Reading an antibody interface on stage III sporulation protein D

Stage III sporulation protein D from Clostridia is a small DNA-binding regulator of spore formation. The site considered here is a largely helical surface that mixes aromatic, aliphatic and charged side chains.

Target sequence: MKEYICNRVIDSARFVIDSGCTVREAAAHFNISKSTVHTDLTKRLYSIDLSLYHEVRIILEKNLAERHIRGGESTKNKYLN

Starting antibody Fv: VH: QVQLVQSGAEVKKPGSSVKVSCKASGGTLNTYIISWVRQAPGQGLEWMGWIDPLFGPTNYAQKFQGRVIITADESSNTAYMELNSLKSEDTAVYYCAKIEILLDKVTGRFVGLVIDIWGQGTMVTVSS VL: DIVLTQTPLSLPVSLGDQASISCRSSQSLLDSNGYNALHWYLQKPGQSPKLLIYKASDRASGVPDRFSGSGSGTDFTLKISRVEAEDLGVYFCSQLNVDYPITFGAGTKLELK

A model of the two together, with the target as the first chain:
Amino acid sequence: MKEYICNRVIDSARFVIDSGCTVREAAAHFNISKSTVHTDLTKRLYSIDLSLYHEVRIILEKNLAERHIRGGESTKNKYLN
Amino acid sequence: QVQLVQSGAEVKKPGSSVKVSCKASGGTLNTYIISWVRQAPGQGLEWMGWIDPLFGPTNYAQKFQGRVIITADESSNTAYMELNSLKSEDTAVYYCAKIEILLDKVTGRFVGLVIDIWGQGTMVTVSS
Amino acid sequence: DIVLTQTPLSLPVSLGDQASISCRSSQSLLDSNGYNALHWYLQKPGQSPKLLIYKASDRASGVPDRFSGSGSGTDFTLKISRVEAEDLGVYFCSQLNVDYPITFGAGTKLELK
Repeated sequence: MKEYICNRVIDSARFVIDSGCTVREAAAHFNISKSTVHTDLTKRLYSIDLSLYHEVRIILEKNLAERHIRGGESTKNKYLN
Repeated sequence: QVQLVQSGAEVKKPGSSVKVSCKASGGTLNTYIISWVRQAPGQGLEWMGWIDPLFGPTNYAQKFQGRVIITADESSNTAYMELNSLKSEDTAVYYCAKIEILLDKVTGRFVGLVIDIWGQGTMVTVSS
Repeated sequence: DIVLTQTPLSLPVSLGDQASISCRSSQSLLDSNGYNALHWYLQKPGQSPKLLIYKASDRASGVPDRFSGSGSGTDFTLKISRVEAEDLGVYFCSQLNVDYPITFGAGTKLELK
């Protein structure tokens, strides 16, 4: 696997771990496609760093479980303050 | 409470294949990493491989590479282990097992994996 | 592969005895966070294994405090302070780390004299 791909995958993984963000938010942050970030974190990361893979897995699983709530209530929570 | 419920005992001939199922009950399979472990009669435990059902990656023990296929089906909440080219030494009880992902309570960082829940086991007998 | 060597392979006891089981690893199981990837299981006759101790010393839910695990790196011990009839069976140590295949010790049979 090429070095720039490994670096991109690790950078995306660390950003997700540090921020708890979604794949969409990470894609926007790095200015790359959602499908690229998803493949990086669910397939490529498994081959690069299994510890990071498991940490990212927990965050992505949580984000998927919260998707129904986020779709409606996430926008609402953004403006509460 | 999470339970792993396996398919029933099988008797197979040498050279054939077996496919053992493992259904999650009281939980969602995609939230677990599923491992397969076997135990020959009167023997110890031998790891075969695991799957992450959420994203699909597998890892197989070298001894079984090329003979074992581990899959998961989200719609049926079931994992499968298929062992091909069966030999008499493949006679064993086959277990599926749930792997728990361990995080540091303070930092939230990954600190390890542990098998915490085992299925009831499936006896596979290979005889001519 | 990481090899786990258990001693003894058979441990005859009387009820109420203290029991001690050793597990030695061919490589250090200590991770960079100070955690040991070493776990203990009990398999009673006709049953699947059940988790007793994880990360060398943490008791699983519902495990009585007469079970204790200790050790670090390559040398680990499981102790039972007062053996009860329900404690009889085969004890396995196991290592489980993301970087290595899962391996198990050969087992220690805890049995009545």

Nothing here is measured: all structures and binding effects are computational predictions. Antibody residues are marked HC (heavy chain) or LC (light chain), and unmarked residues belong to the target. Numbering runs sequentially along each chain, without an antibody numbering scheme.

At the start, CDR-H1 and CDR-H2 surround target R57, which forms a salt bridge with HC D52. CDR-H2 also reaches Y46 and Y53, CDR-H3 covers H54, E55 and I58, and CDR-L3 meets L50. Each trial mutates the best design so far, called the parent sequence.

The first trial is LC V98→S in CDR-L3, where valine rests on target L50. Versus the parent sequence, it is predicted to bind about equally well. Serine makes no lasting contact, suggesting that this hydrophobic touch contributes little. The valine stays.

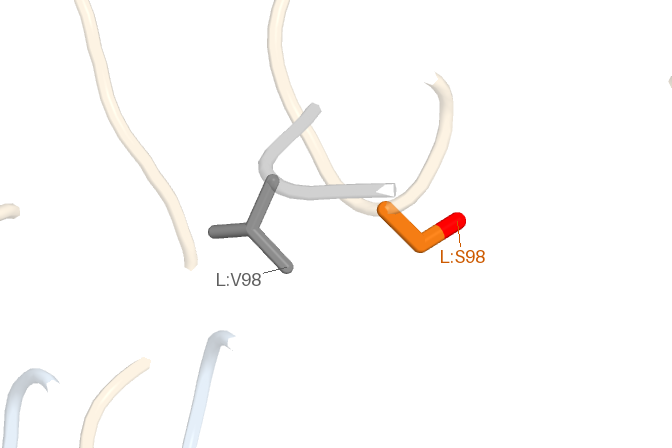
LC V98→S, with the old binder overlaid on the new pose and no target residue near enough to draw; close-ups show old side chains in gray, new ones in orange and target residues in blue. Dashes in these pictures mark polar contacts in a single prediction; the text follows the consensus of the predictions, so the two can differ.

HC P57→L replaces a CDR-H2 proline lying against target Y46. Once it is introduced, the modelled interaction strengthens. Leucine touches T42, K43, Y46 and Y53, probably filling space that the compact proline ring cannot reach, and HC N59 gains a hydrogen bond to Y46. This becomes the parent sequence.

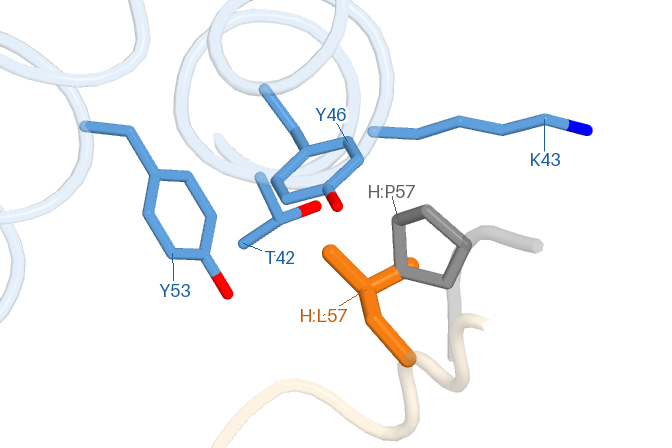
HC P57→L with target T42, K43, Y46 and Y53.

HC Y32→F removes the hydroxyl from a CDR-H1 tyrosine that only grazes target R57. If it is made, predicted binding is comparable. Phenylalanine grazes R57 too, so the hydroxyl seems dispensable. The parent sequence is unchanged.

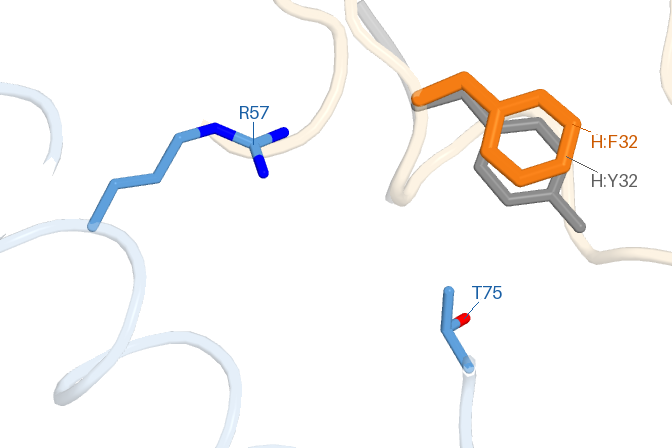
HC Y32→F with target R57 and T75.

Next comes HC L102→H + HC F110→Y + LC Y35→A. Only the phenylalanine, in CDR-H3, has steady contacts, with target S51, H54 and E55. Computationally, this variant binds less favorably than the parent sequence. The new tyrosine keeps those partners, but the pose shifts, separating HC T31 from E61 and LC Y100 from L50. No single mutation can be blamed, and none is kept.

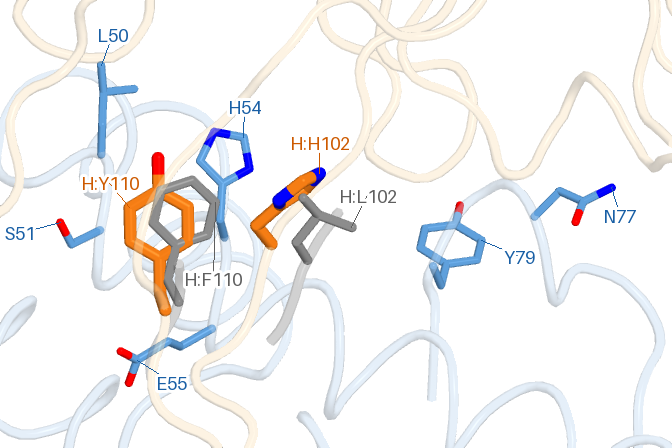
HC F110→Y and HC L102→H with target L50, S51, H54, E55, N77 and Y79.

LC Y100→R changes a CDR-L3 tyrosine that leans on target L50 in the parent sequence. The prediction suggests it is unfavorable to binding. Arginine finds no steady partner, plausibly because a charged group is a poor match for leucine. The tyrosine remains.

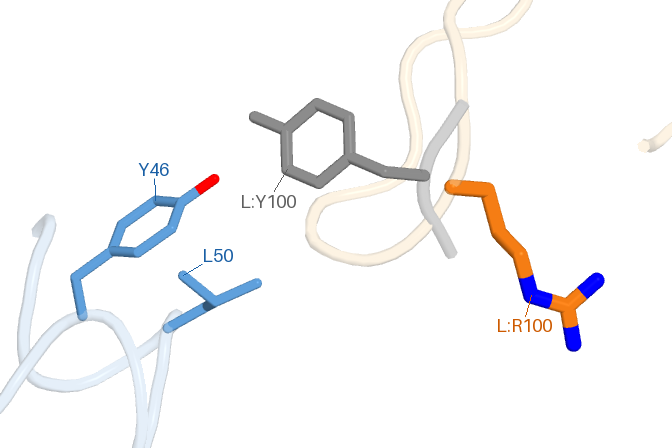
LC Y100→R with target Y46 and L50.

HC L103→Y enlarges a CDR-H3 residue that contacts target I58. In the model, it appears detrimental to binding. Tyrosine still meets I58, but the salt bridge from HC R109 to E55 disappears, as do contacts with E61 and L50. The bulkier ring may unsettle the loop, and the leucine stays.

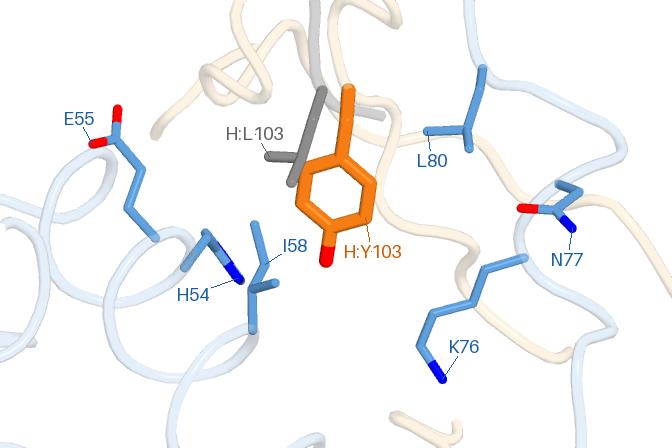
HC L103→Y with target H54, E55, I58, K76, N77 and L80.

HC T31→Y + HC I33→D + LC Y100→I replaces two CDR-H1 residues at target R57, the threonine also touching E61, along with the tyrosine on L50. Versus the parent sequence, it is predicted to bind far worse. No reliable pose emerges, so contacts cannot explain the result. All three are dropped.

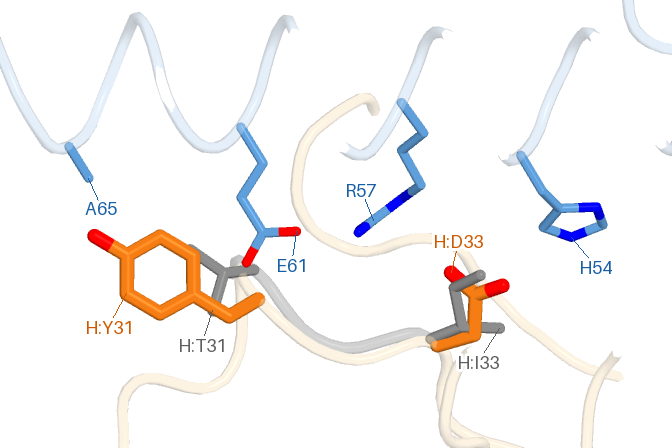
HC T31→Y and HC I33→D, overlaid on the earlier design's pose, with target H54, R57, E61 and A65.

HC L57→F revisits the leucine among target T42, K43, Y46 and Y53. Once it is introduced, the computed interaction weakens. Phenylalanine retains only Y46, although the neighboring backbone gains hydrogen bonds to K43. A broad, rigid ring probably fits this recess less well, so leucine is retained.

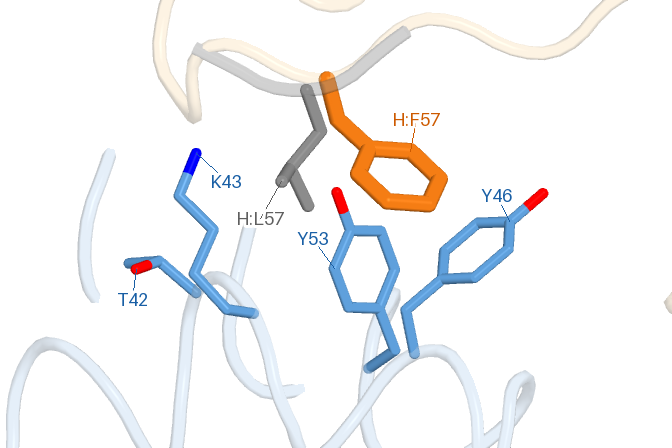
HC L57→F with target T42, K43, Y46 and Y53.

HC N59→A shortens the CDR-H2 asparagine that hydrogen-bonds to target Y46. If it is made, binding is expected to be poorer. Alanine cannot form that bond, and HC L57 loses touch with K43. The amide may both engage Y46 and steady the loop, and it stays.

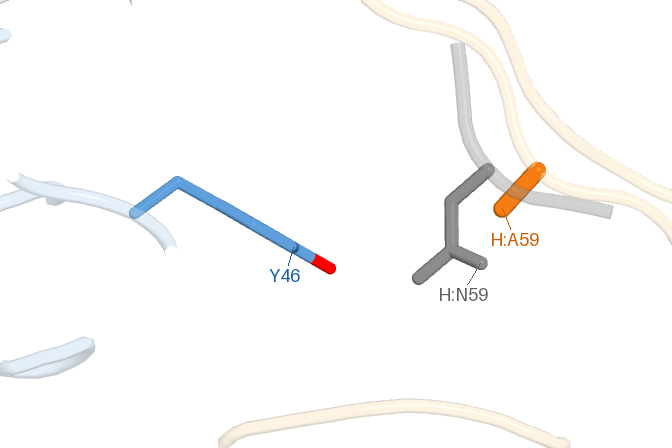
HC N59→A with target Y46.

HC L102→F alters a CDR-H3 residue with no stable target contact. Computationally, the variant binds comparably to the parent sequence. The ring finds no partner either. LC Y100 leaves L50 at no apparent cost, so that contact alone may not explain the earlier arginine result. The mutation is not adopted.

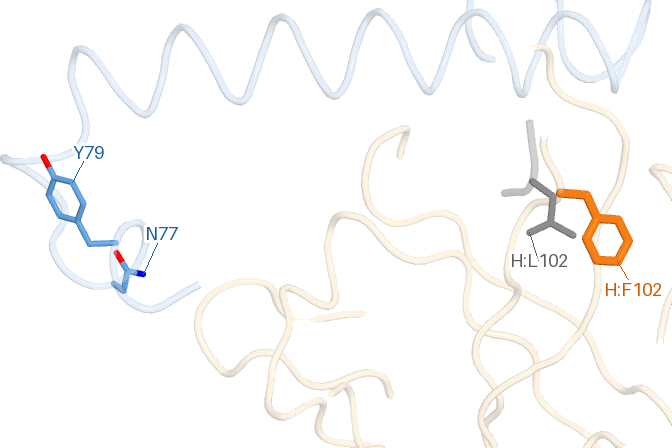
HC L102→F with target N77 and Y79.

HC T58→P changes a CDR-H2 threonine that has no lasting target contact in the parent sequence. The model suggests it is unfavorable to binding. The backbone here gains a hydrogen bond to target Y46, but HC W50 stops packing against Y46 and HC I33 against R57. Proline's constrained backbone may distort the loop, and threonine remains.

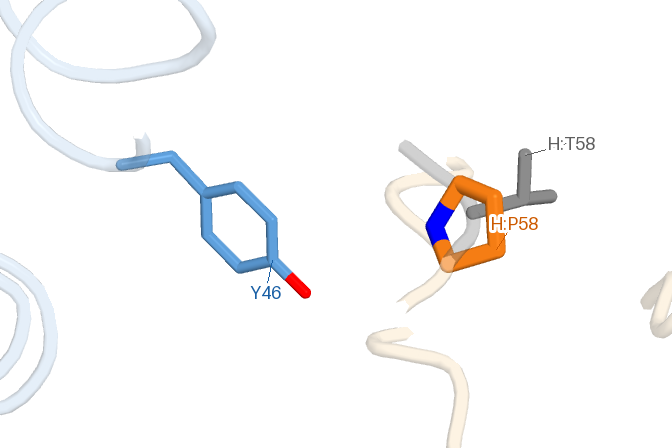
HC T58→P with target Y46.

HC I33→G removes a CDR-H1 side chain that lies against target R57. It appears detrimental to predicted binding. Glycine makes no contact and the pose shifts, with HC Y32 now meeting R57. The lost bulk and added flexibility probably loosen the loop, so isoleucine stays.

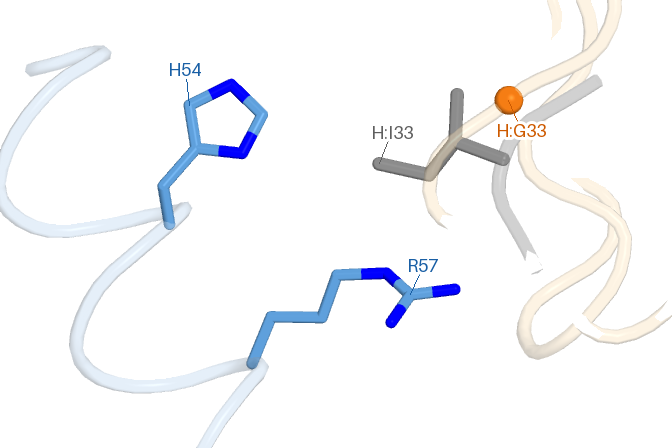
HC I33→G with target H54 and R57.

HC I101→W replaces a CDR-H3 isoleucine touching target H54 and I58. Versus the parent sequence, it is predicted to bind better. Tryptophan keeps both contacts, extends to R57 and hydrogen-bonds to H54, while HC I33 comes away from R57. A broad ring with its own hydrogen-bond donor seems well suited to this partly polar surface. The variant becomes the parent sequence.

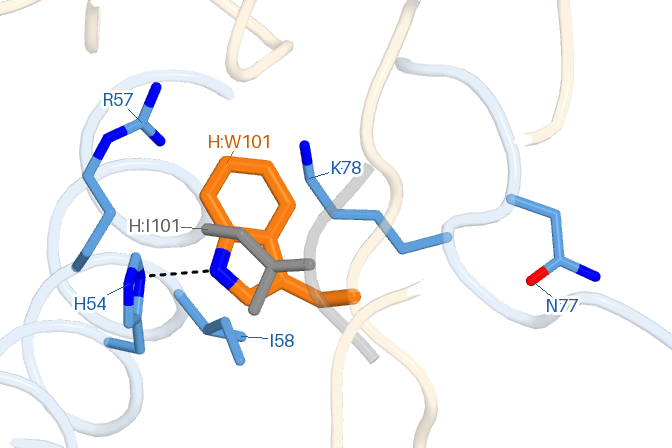
HC I101→W with target H54, R57, I58, N77 and K78.

In HC I33→V + HC K105→R + LC V98→T, the isoleucine now only brushes target H54, the CDR-H3 lysine has no steady partner, and the LC valine touches L50, S51 and H54. Once these are introduced, the modelled interaction weakens greatly. Arginine reaches N81 and threonine makes a backbone hydrogen bond with H54, but it loses L50 and S51. The pose shifts and HC W50 loses its hydrogen bond to Y46. The causes cannot be separated, and the set is discarded.

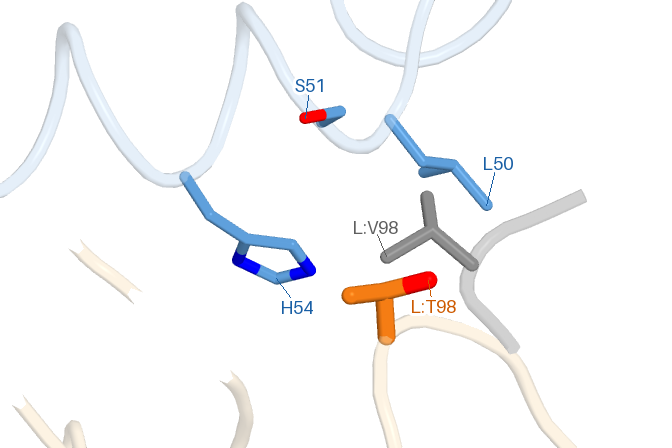
LC V98→T with target L50, S51 and H54.

HC F55→G removes a CDR-H2 ring nestled among target H38, T42, Y53, R57 and L60. If it is made, predicted binding is poorer. Glycine offers only a backbone hydrogen bond to K43, which apparently cannot replace such extensive packing. Phenylalanine is kept.

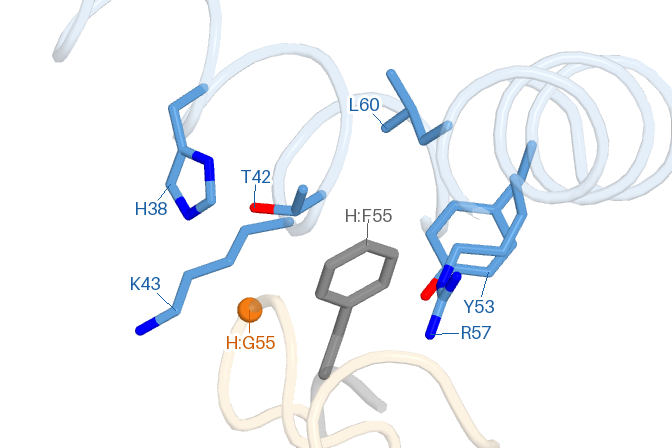
HC F55→G with target H38, T42, K43, Y53, R57 and L60.

HC Y32→R + HC I33→P + HC L57→V changes two CDR-H1 residues that graze target R57 and H54, respectively, and the leucine among T42, K43, Y46 and Y53. Computationally, the variant binds less favorably than the parent sequence. Arginine only skims R57 and E61, proline has no steady contact, and valine holds just Y46. HC W101 also stops packing on H54. Valine's shorter reach may contribute, but its effect is not isolated. None is kept.

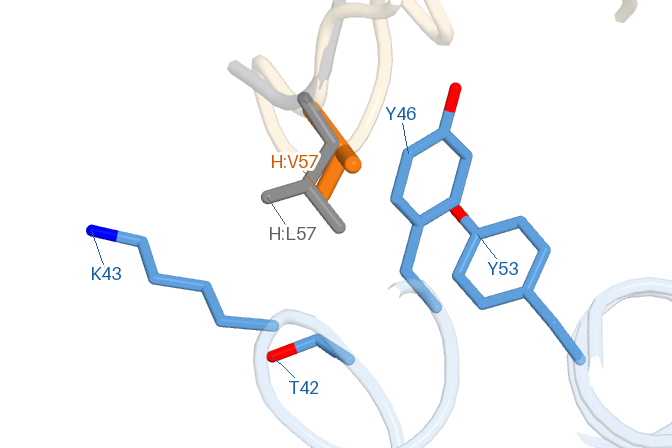
HC L57→V with target T42, K43, Y46 and Y53.

HC I33→L + HC L57→N + LC A60→Y changes the isoleucine brushing target H54, the same CDR-H2 leucine, and a CDR-L2 alanine with no stable contact. The prediction suggests the combination is favorable to binding. The new leucine still only brushes H54. Asparagine packs against Y46 and hydrogen-bonds to Y53 and the T42 backbone, while tyrosine reaches L80 in the target's tail. Either new interaction could help, though none of the mutations earns individual credit. All three are carried forward.

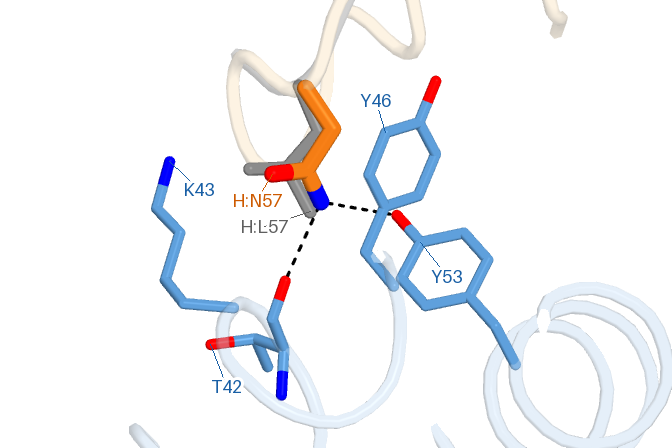
HC L57→N with target T42, K43, Y46 and Y53.

This last variant is the best overall and is predicted to bind far better than the start, with a confidently modelled interface. Relative to the start, it carries HC I33→L + HC P57→N + HC I101→W + LC A60→Y.

Final design: VH: QVQLVQSGAEVKKPGSSVKVSCKASGGTLNTYLISWVRQAPGQGLEWMGWIDPLFGNTNYAQKFQGRVIITADESSNTAYMELNSLKSEDTAVYYCAKIEWLLDKVTGRFVGLVIDIWGQGTMVTVSS VL: DIVLTQTPLSLPVSLGDQASISCRSSQSLLDSNGYNALHWYLQKPGQSPKLLIYKASDRYSGVPDRFSGSGSGTDFTLKISRVEAEDLGVYFCSQLNVDYPITFGAGTKLELK

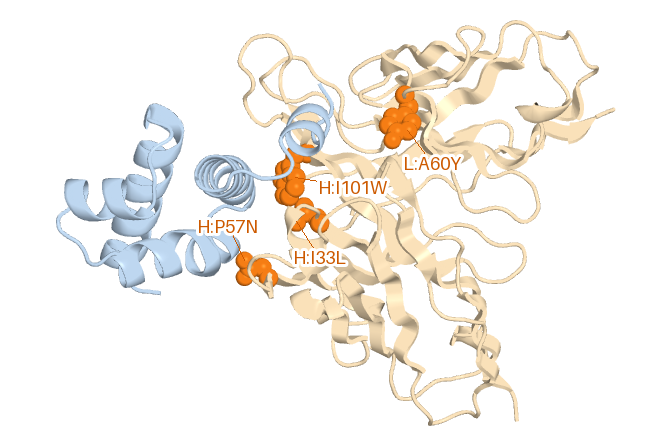
The whole final complex, with the target in pale blue, the binder in pale orange and the side chains that differ from the start as orange spheres.

On this target, the predictions favor a large aromatic at HC 55 against T42, R57 and L60, and tryptophan at HC 101 across H54, R57 and I58. HC 57 seems to need a medium-sized side chain that reaches beyond Y46 to T42 and Y53, through leucine's packing or possibly asparagine's hydrogen bonds. Asparagine is preferred to alanine at HC 59, and an aliphatic side chain to glycine at HC 33. The final model retains salt bridges from HC D52 to R57 and HC R109 to E55, and the hydrogen bond from HC W50 to Y46. It also engages the tail around Y79 and L80 through CDR-H3 and CDR-L2, though that contribution is not isolated.

The predictions disfavor glycine at HC 33 or 55, phenylalanine at HC 57, proline at HC 58, tyrosine at HC 103 and arginine at LC 100. Extra bulk seems to pay only where it adds contacts that fit the surface.